Designing a small binder against 7,8-dihydroneopterin aldolase

An exposed strand edge beside a helix poses a double chemical problem: a binder must satisfy backbone hydrogen bonds while fitting side chains against a mixture of greasy and charged groups. Here that surface belongs to 7,8-dihydroneopterin aldolase from Pseudomonadota, and the binder is a 64-residue miniprotein. All structures and binding effects below come from computation, and none has been tested by experiment.

Target sequence: MKIKIKDFKLKTNLGIYGWEKNFEREIIINLELEIKDSQALQSDKIEDTVDYELIYNQIKQLIFSKKFNLIERMAQEIVDLIMLDSRINKCKIEIDKMNIFEEVRSCAVSLESKRN

Starting binder: GKNVELIVHLRVIRELPNGDYQYILPVFYTVDGEFRVLNYILPEEQDDEDYEALAEELIEEIRQ

Backbone model:
């Protein structure tokens, strides 16, 4: 089973420059999870799948607990956190850093981690 | 009555092994400061703007 969490928007401090560390900007997170096959996959029940509240709160807590210099580091730490759930076989993340430059809408990173 | 505040909503698509899709709108909110979650299942995929509007409508229904 695949689960996509789309357009998860947060405001945070991200960047290596001094002016960036005192400035919040919007980031957009897109996640794609592959879940281990189980009896839960034959059920419509939301409780038989990934807990979206837990994912939201874990990511929010991680991002607010520290200031990241590099977007790829933030992406890697989010993926590592998600992959602690042994039911997840694969996690693909894309993070868009919005409004980097006047002439650039966003700068993005994409990472993938697989259990095997 | 109740003090109901919308915190955030998510946009979730589940691709089932049989190739079917489920479209889920998890809405995170508070009732008198107490955290709550509603996982609303949609009949079909919606645009981003429709997700936001629906989340607000659901919160208003909770307020009564």
């Amino acid at each position: 089973m695949k689960i996509k969490i789309k357009d998860f928007k947060l405001k945070t401090n991200l960047g290596i420059y001094g002016w960036e560390k005192n400035f919040e900007r919007e980031i957009i997170i897109n996640l794609e999870l592959e879940i281990k096959d189980s009896q839960a996959l034959q059920s419509d029940k939301i409780e038989d799948t990934v807990d979206y509240e837990l994912i939201y709160n874990q990511i929010k807590q991680l991002i607010f607990s520290k200031k990241f210099n590099l977007i790829e580091r933030m992406a890697q730490e989010i993926v590592d956190l998600i992959m602690l759930d042994s039911r997840i076989n694969k996690c693909k993340i894309e993070i868009d850093k919005m409004n980097i430059f006047e002439e650039v809408r966003s700068c993005a990173v994409s990472l993938e981690s697989k259990r095997n | 009555g109740k003090n109901v505040e919308l915190i955030v909503h998510l946009r979730v698509i589940r691709e089932l092994p049989n190739g079917d899709y489920q479209y889920i709108l998890p809405v995170f909110y508070t009732v008198d400061g107490e955290f709550r979650v509603l996982n609303y299942i949609l009949p079909e995929e919606q645009d981003d703007e429709d997700y936001e509007a629906l989340a607000e409508e659901l919160i208003e229904e909770i307020r009564q």

In the starting model, binder residues 11, 13 and 15 pair through their backbones with target Lys6, Lys4 and Lys2. The face of the binder's sheet rests on a target helix bearing Tyr52, Glu53 and Tyr56. Each mutant alters the binder and is compared with the best design so far.

The first mutant is Phe28Met, at a sheet position that packs on target Glu53 and Tyr56. The prediction comes out about level. Methionine reaches both residues, so a long, flexible side chain can apparently stand in for the ring.

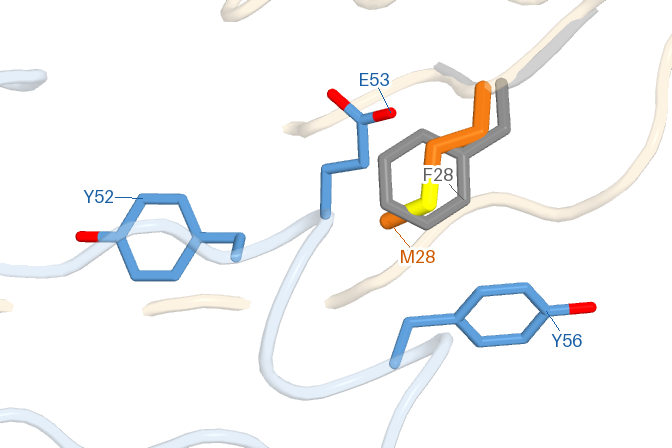
Phe28Met near target Tyr52, Glu53 and Tyr56, with the old side chain gray, the new one orange and target residues blue. These views use one predicted model apiece and draw its polar contacts as dashes; the text counts only contacts that most of the models share.

Next is Arg14Asn + Ile24Val. Arg14, on the pairing strand, lies against target Ile3 and Thr49, while Ile24, on the adjacent strand, touches target Ile46 and Tyr52. Neither design pulls ahead in the prediction. Asn14 meets target Met1 and Ile3 and hydrogen-bonds to Tyr52, but Val24 only grazes Tyr52, so gains and losses may cancel.

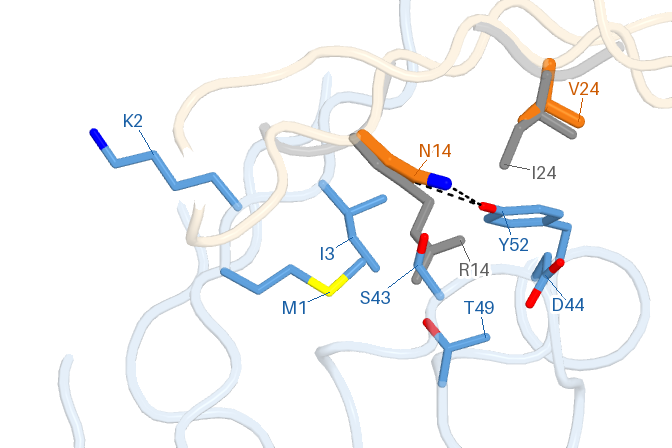
Arg14Asn + Ile24Val with target Met1, Ile3, Thr49 and Tyr52.

Glu15Gln + Ile24Val shortens position 24 again and neutralizes a glutamate that packs and pairs with target Lys2. The predicted result is a tie. Gln15 keeps the backbone hydrogen bond, which needs no charge, and Val24 touches target Ile46.

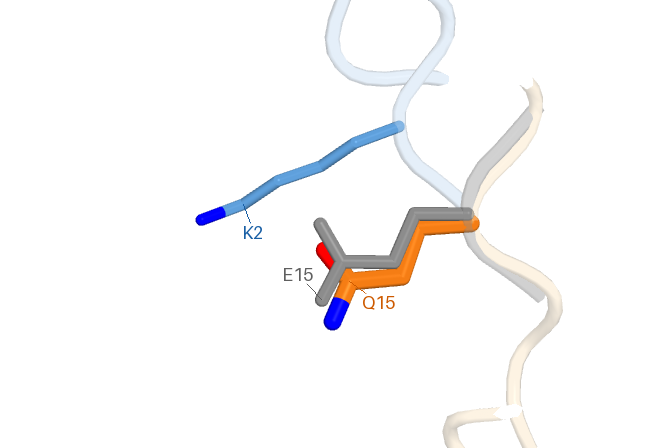
Glu15Gln beside target Lys2.

Arg11Pro + Ile24Pro puts proline in two strands. Arg11 pairs with target Lys6, sits near its like charge and forms a salt bridge to target Asp7; Ile24 touches target Ile46 and Tyr52. This mutant also finishes about even. Pro11 keeps a backbone bond to Lys6 without the bridge, and Pro24 touches Tyr52. New packing elsewhere, including binder Leu10 on target Ile5, may offset the losses.

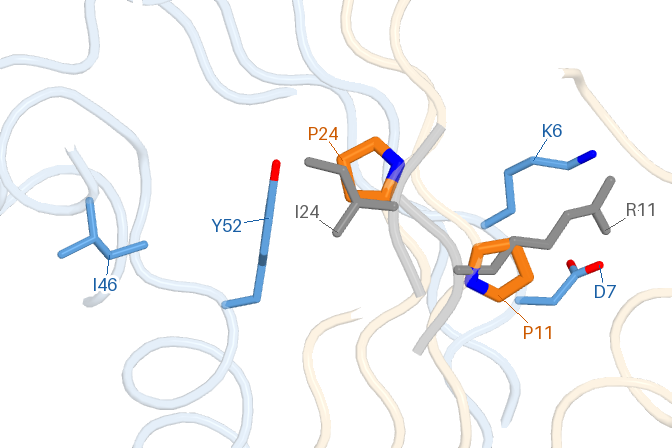
Arg11Pro + Ile24Pro with target Lys6, Asp7, Ile46 and Tyr52.

In Ile7Trp + Pro26Met, the old isoleucine just brushes target Tyr56 and the proline rests on target Tyr52. The mutant comes out behind in the prediction. It has no reliably modeled position on the target, so although added bulk could disturb the sheet, neither mutation can be singled out.

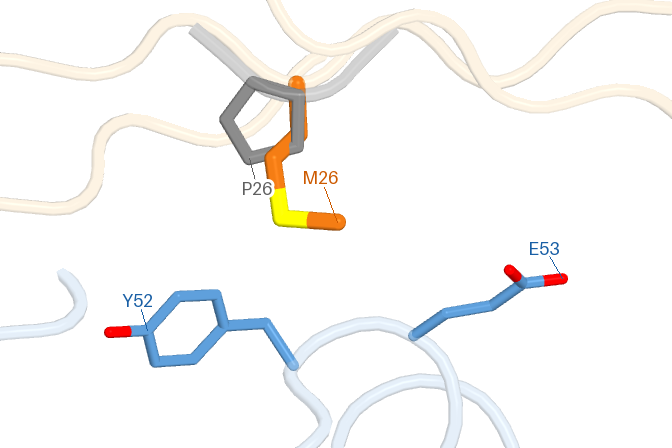
Pro26Met near target Tyr52 and Glu53.

Ile7Leu + Arg11Pro alters that same light contact with target Tyr56, along with the arginine at target Lys6 and Asp7. The prediction puts it behind. Again the binder's placement is uncertain, leaving no contacts to explain the loss.

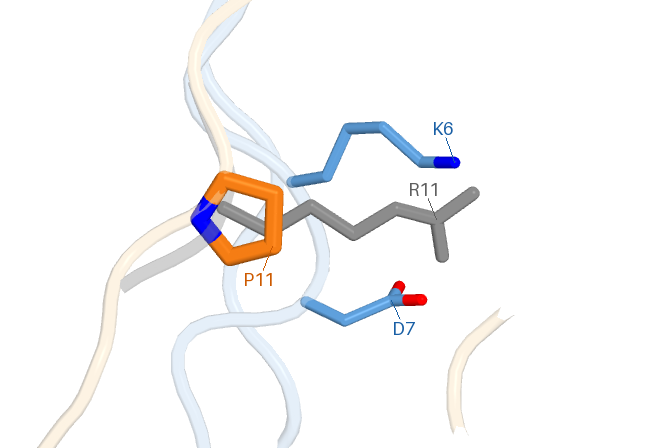
Arg11Pro beside target Lys6 and Asp7.

Leu10Phe + Val37Thr changes a loop leucine touching target Phe8 and Tyr56, and a sheet valine touching target Glu53. This mutant comes out ahead in the prediction and becomes the best design so far. Phe10 packs on target Ile5, Phe8 and Tyr52, while Thr37 stays on Glu53. The ring plausibly fills the greasy space between strand and helix, and a hydroxyl suits a carboxylate neighbor, but their contributions cannot be separated.

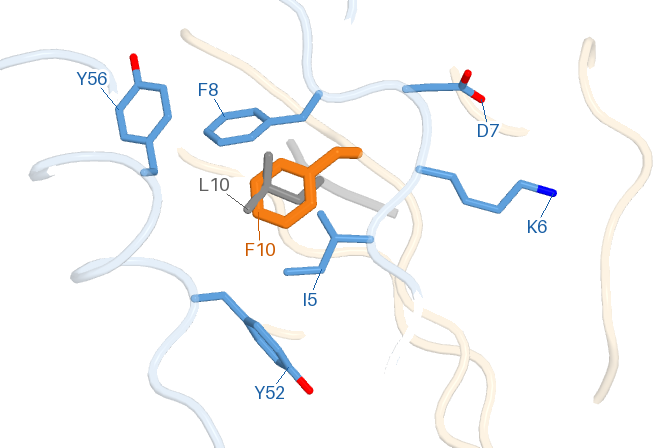
Leu10Phe among target Ile5, Phe8, Tyr52 and Tyr56.

On this new background comes Val12Tyr + Ile24Leu, where the valine touches target Tyr52 and the isoleucine target Ile46. It falls far behind in the prediction. Tyr12 reaches target Ile3 and Ile5 as well as Tyr52, while Leu24 scarcely meets Ile46. Extra contacts need not mean a better fit: the ring may crowd the junction, though the leucine could also contribute.

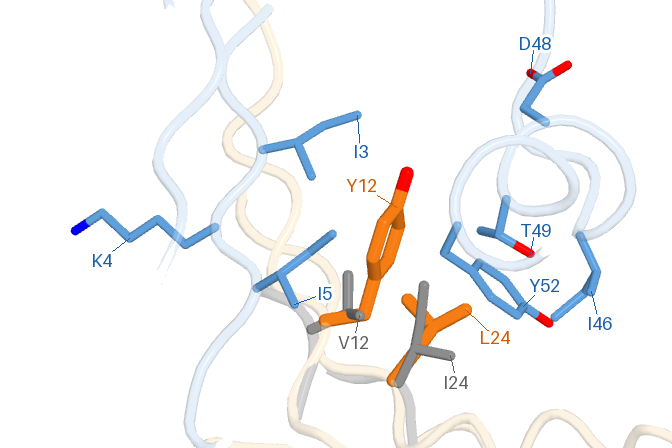
Val12Tyr + Ile24Leu with target Ile3, Ile5, Ile46 and Tyr52.

Asp32Asn removes a charge from a loop with no lasting target contact. The prediction is essentially unchanged. Asparagine also stays clear of the target, which probably explains the indifference.

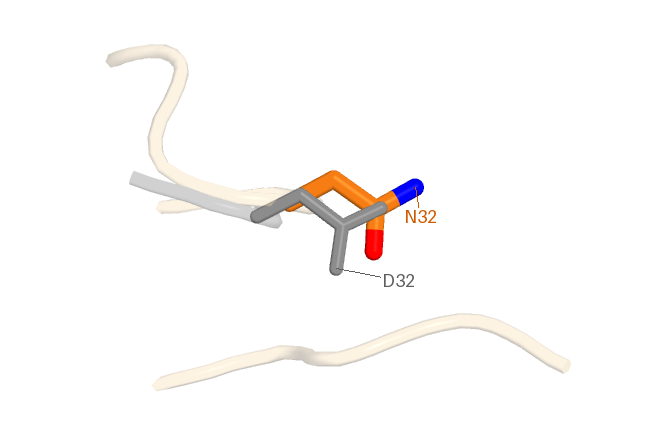
Asp32Asn, with no target residue near enough to draw.

Arg11Pro now appears alone, replacing the arginine that pairs with target Lys6 and bridges to Asp7. It trails in the prediction. A backbone bond survives, but the bridge is gone. Proline also lacks an amide hydrogen and restricts the backbone, which may suit this strand poorly; the earlier tie alongside Ile24Pro suggests that any cost depends on context.

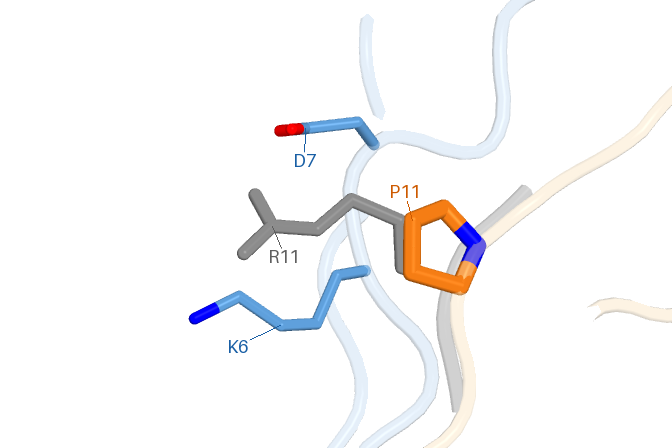
Arg11Pro with target Lys6 and Asp7.

Gln22Leu replaces a sheet glutamine that hydrogen-bonds to target Asp44. The mutant lands behind in the prediction. Leucine makes no consistent target contact and cannot donate that bond, the likely source of the loss.

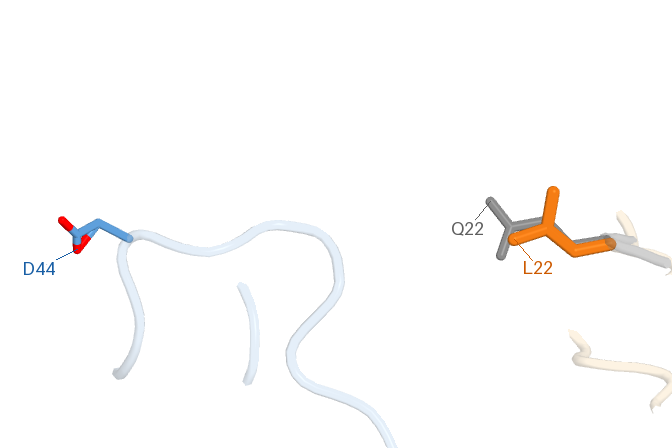
Gln22Leu near target Asp44.

Val8Asp places a charge in the first strand, where valine packs on target Tyr56. The prediction puts it ahead, and it is carried forward as the best design so far. Asp8 retains the packing, hydrogen-bonds to Tyr56 and forms a salt bridge with target Lys60. A carboxylate seems to suit this spot because both the tyrosine hydroxyl and the lysine can donate to it. Binder Phe10 also gains contact with Tyr56, and binder Phe35 with target Asn57.

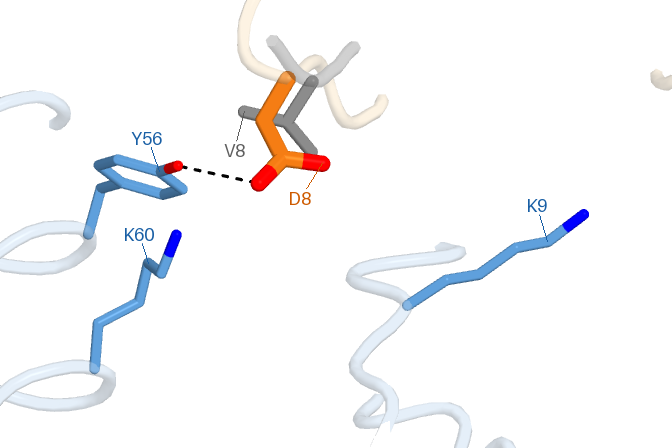
Val8Asp with target Lys9, Tyr56 and Lys60.

Arg11Ala trims the side chain lying against target Lys6 and bridging to Asp7. The two designs come out about even. Ala11 preserves the backbone bond, and binder Glu45 gains a salt bridge to Lys6. The arginine's bridge thus looks dispensable, suggesting that proline's drawback lies in the backbone.

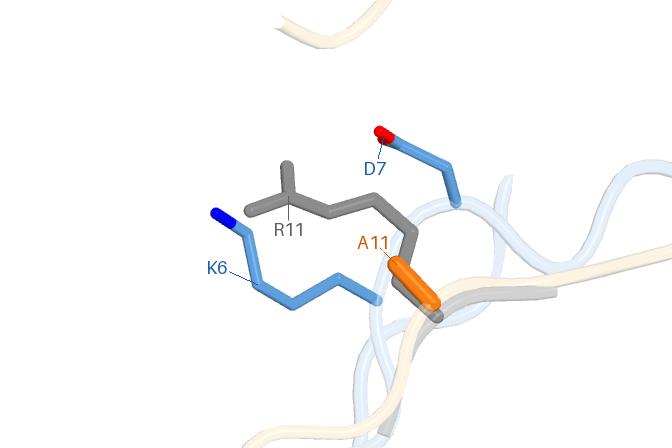
Arg11Ala beside target Lys6 and Asp7.

Phe28Leu replaces a ring that now spans target Tyr52, Glu53 and Tyr56. In the prediction it drops far behind. Leucine touches only Tyr56, and binder Phe10 and Phe35 lose target Phe8 and Asn57, respectively. Since methionine is tolerated in the starting design, reach and shape may matter more than aromaticity.

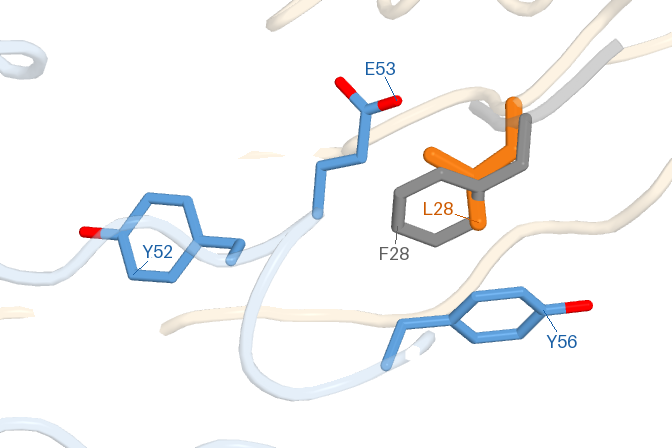
Phe28Leu with target Tyr52, Glu53 and Tyr56.

Arg14Gln + Thr37Lys changes an arginine that now only skims the target's first strand, Thr49 and Tyr52, and a threonine that hydrogen-bonds to target Glu53. The mutant comes out far behind. Gln14 touches target Met1 and bonds to Tyr52, and Lys37 forms a salt bridge with Glu53, yet binder Phe28 loses Tyr52 and binder Phe35 loses Asn57. Disturbed packing may outweigh the new polar contacts, though neither mutation is isolated.

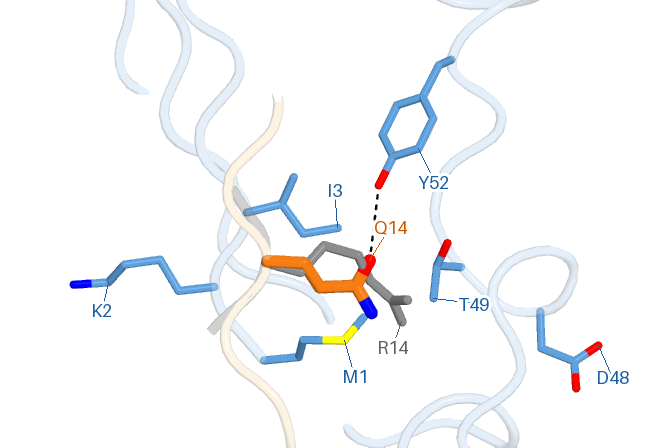
Arg14Gln near target Met1, Ile3, Thr49 and Tyr52.

In Phe35Lys + Leu42Phe, the sheet phenylalanine covers target Glu53, Tyr56 and Asn57, while the loop leucine has no regular partner on the target. The prediction leaves this mutant behind by a wide margin. Neither new residue holds a target contact, and binder Phe28 loses Tyr52. Removing the ring from the helix is the likelier cause, although an indirect effect of Phe42 remains possible.

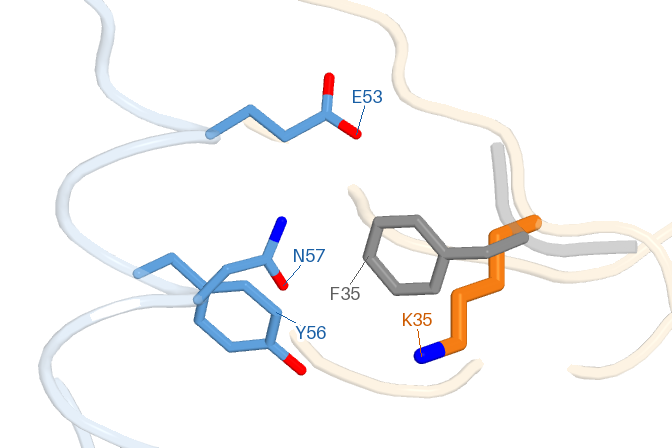
Phe35Lys with target Glu53, Tyr56 and Asn57.

Val12Leu lengthens the pairing-strand residue that packs on target Tyr52. It comes out behind in the prediction. Leucine still touches Tyr52 and binder Asn39 gains a hydrogen bond to it, but binder Ile24 and Phe28 lose that ring. Together with the tyrosine mutant, this suggests that extra bulk at position 12 displaces neighboring packing.

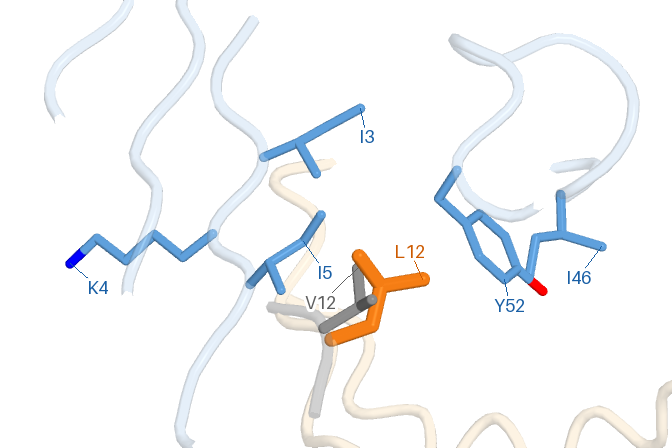
Val12Leu with target Ile3, Ile5 and Tyr52.

The best design overall carries Val8Asp + Leu10Phe + Val37Thr. It comes out far ahead of the start in the prediction, with a confidently modeled interface.

Final binder: GKNVELIDHFRVIRELPNGDYQYILPVFYTVDGEFRTLNYILPEEQDDEDYEALAEELIEEIRQ

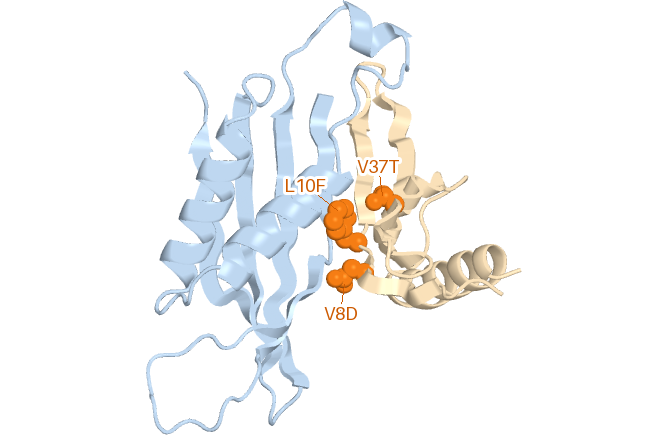
The final complex, with the target pale blue, the binder pale orange and the side chains that differ from the start as orange spheres.

For this target, the predictions favor a binder strand whose positions 11, 13 and 15 pair with target Lys6, Lys4 and Lys2, with some freedom in the side chains at 11 and 15. They favor a compact valine at binder position 12 against target Tyr52, and broad hydrophobic side chains at 28 and 35 across the target helix. Phenylalanine at 10, between that helix and the strand, and threonine at 37, beside target Glu53, are favored as a pair. Around this core, the preferred polar groups are a carboxylate at binder position 8 for target Tyr56 and Lys60, and a hydrogen-bond donor at 22 for target Asp44. The predictions discourage proline at 11, added bulk at 12, leucine at 22 or 28 and, less certainly, lysine at 35 or 37.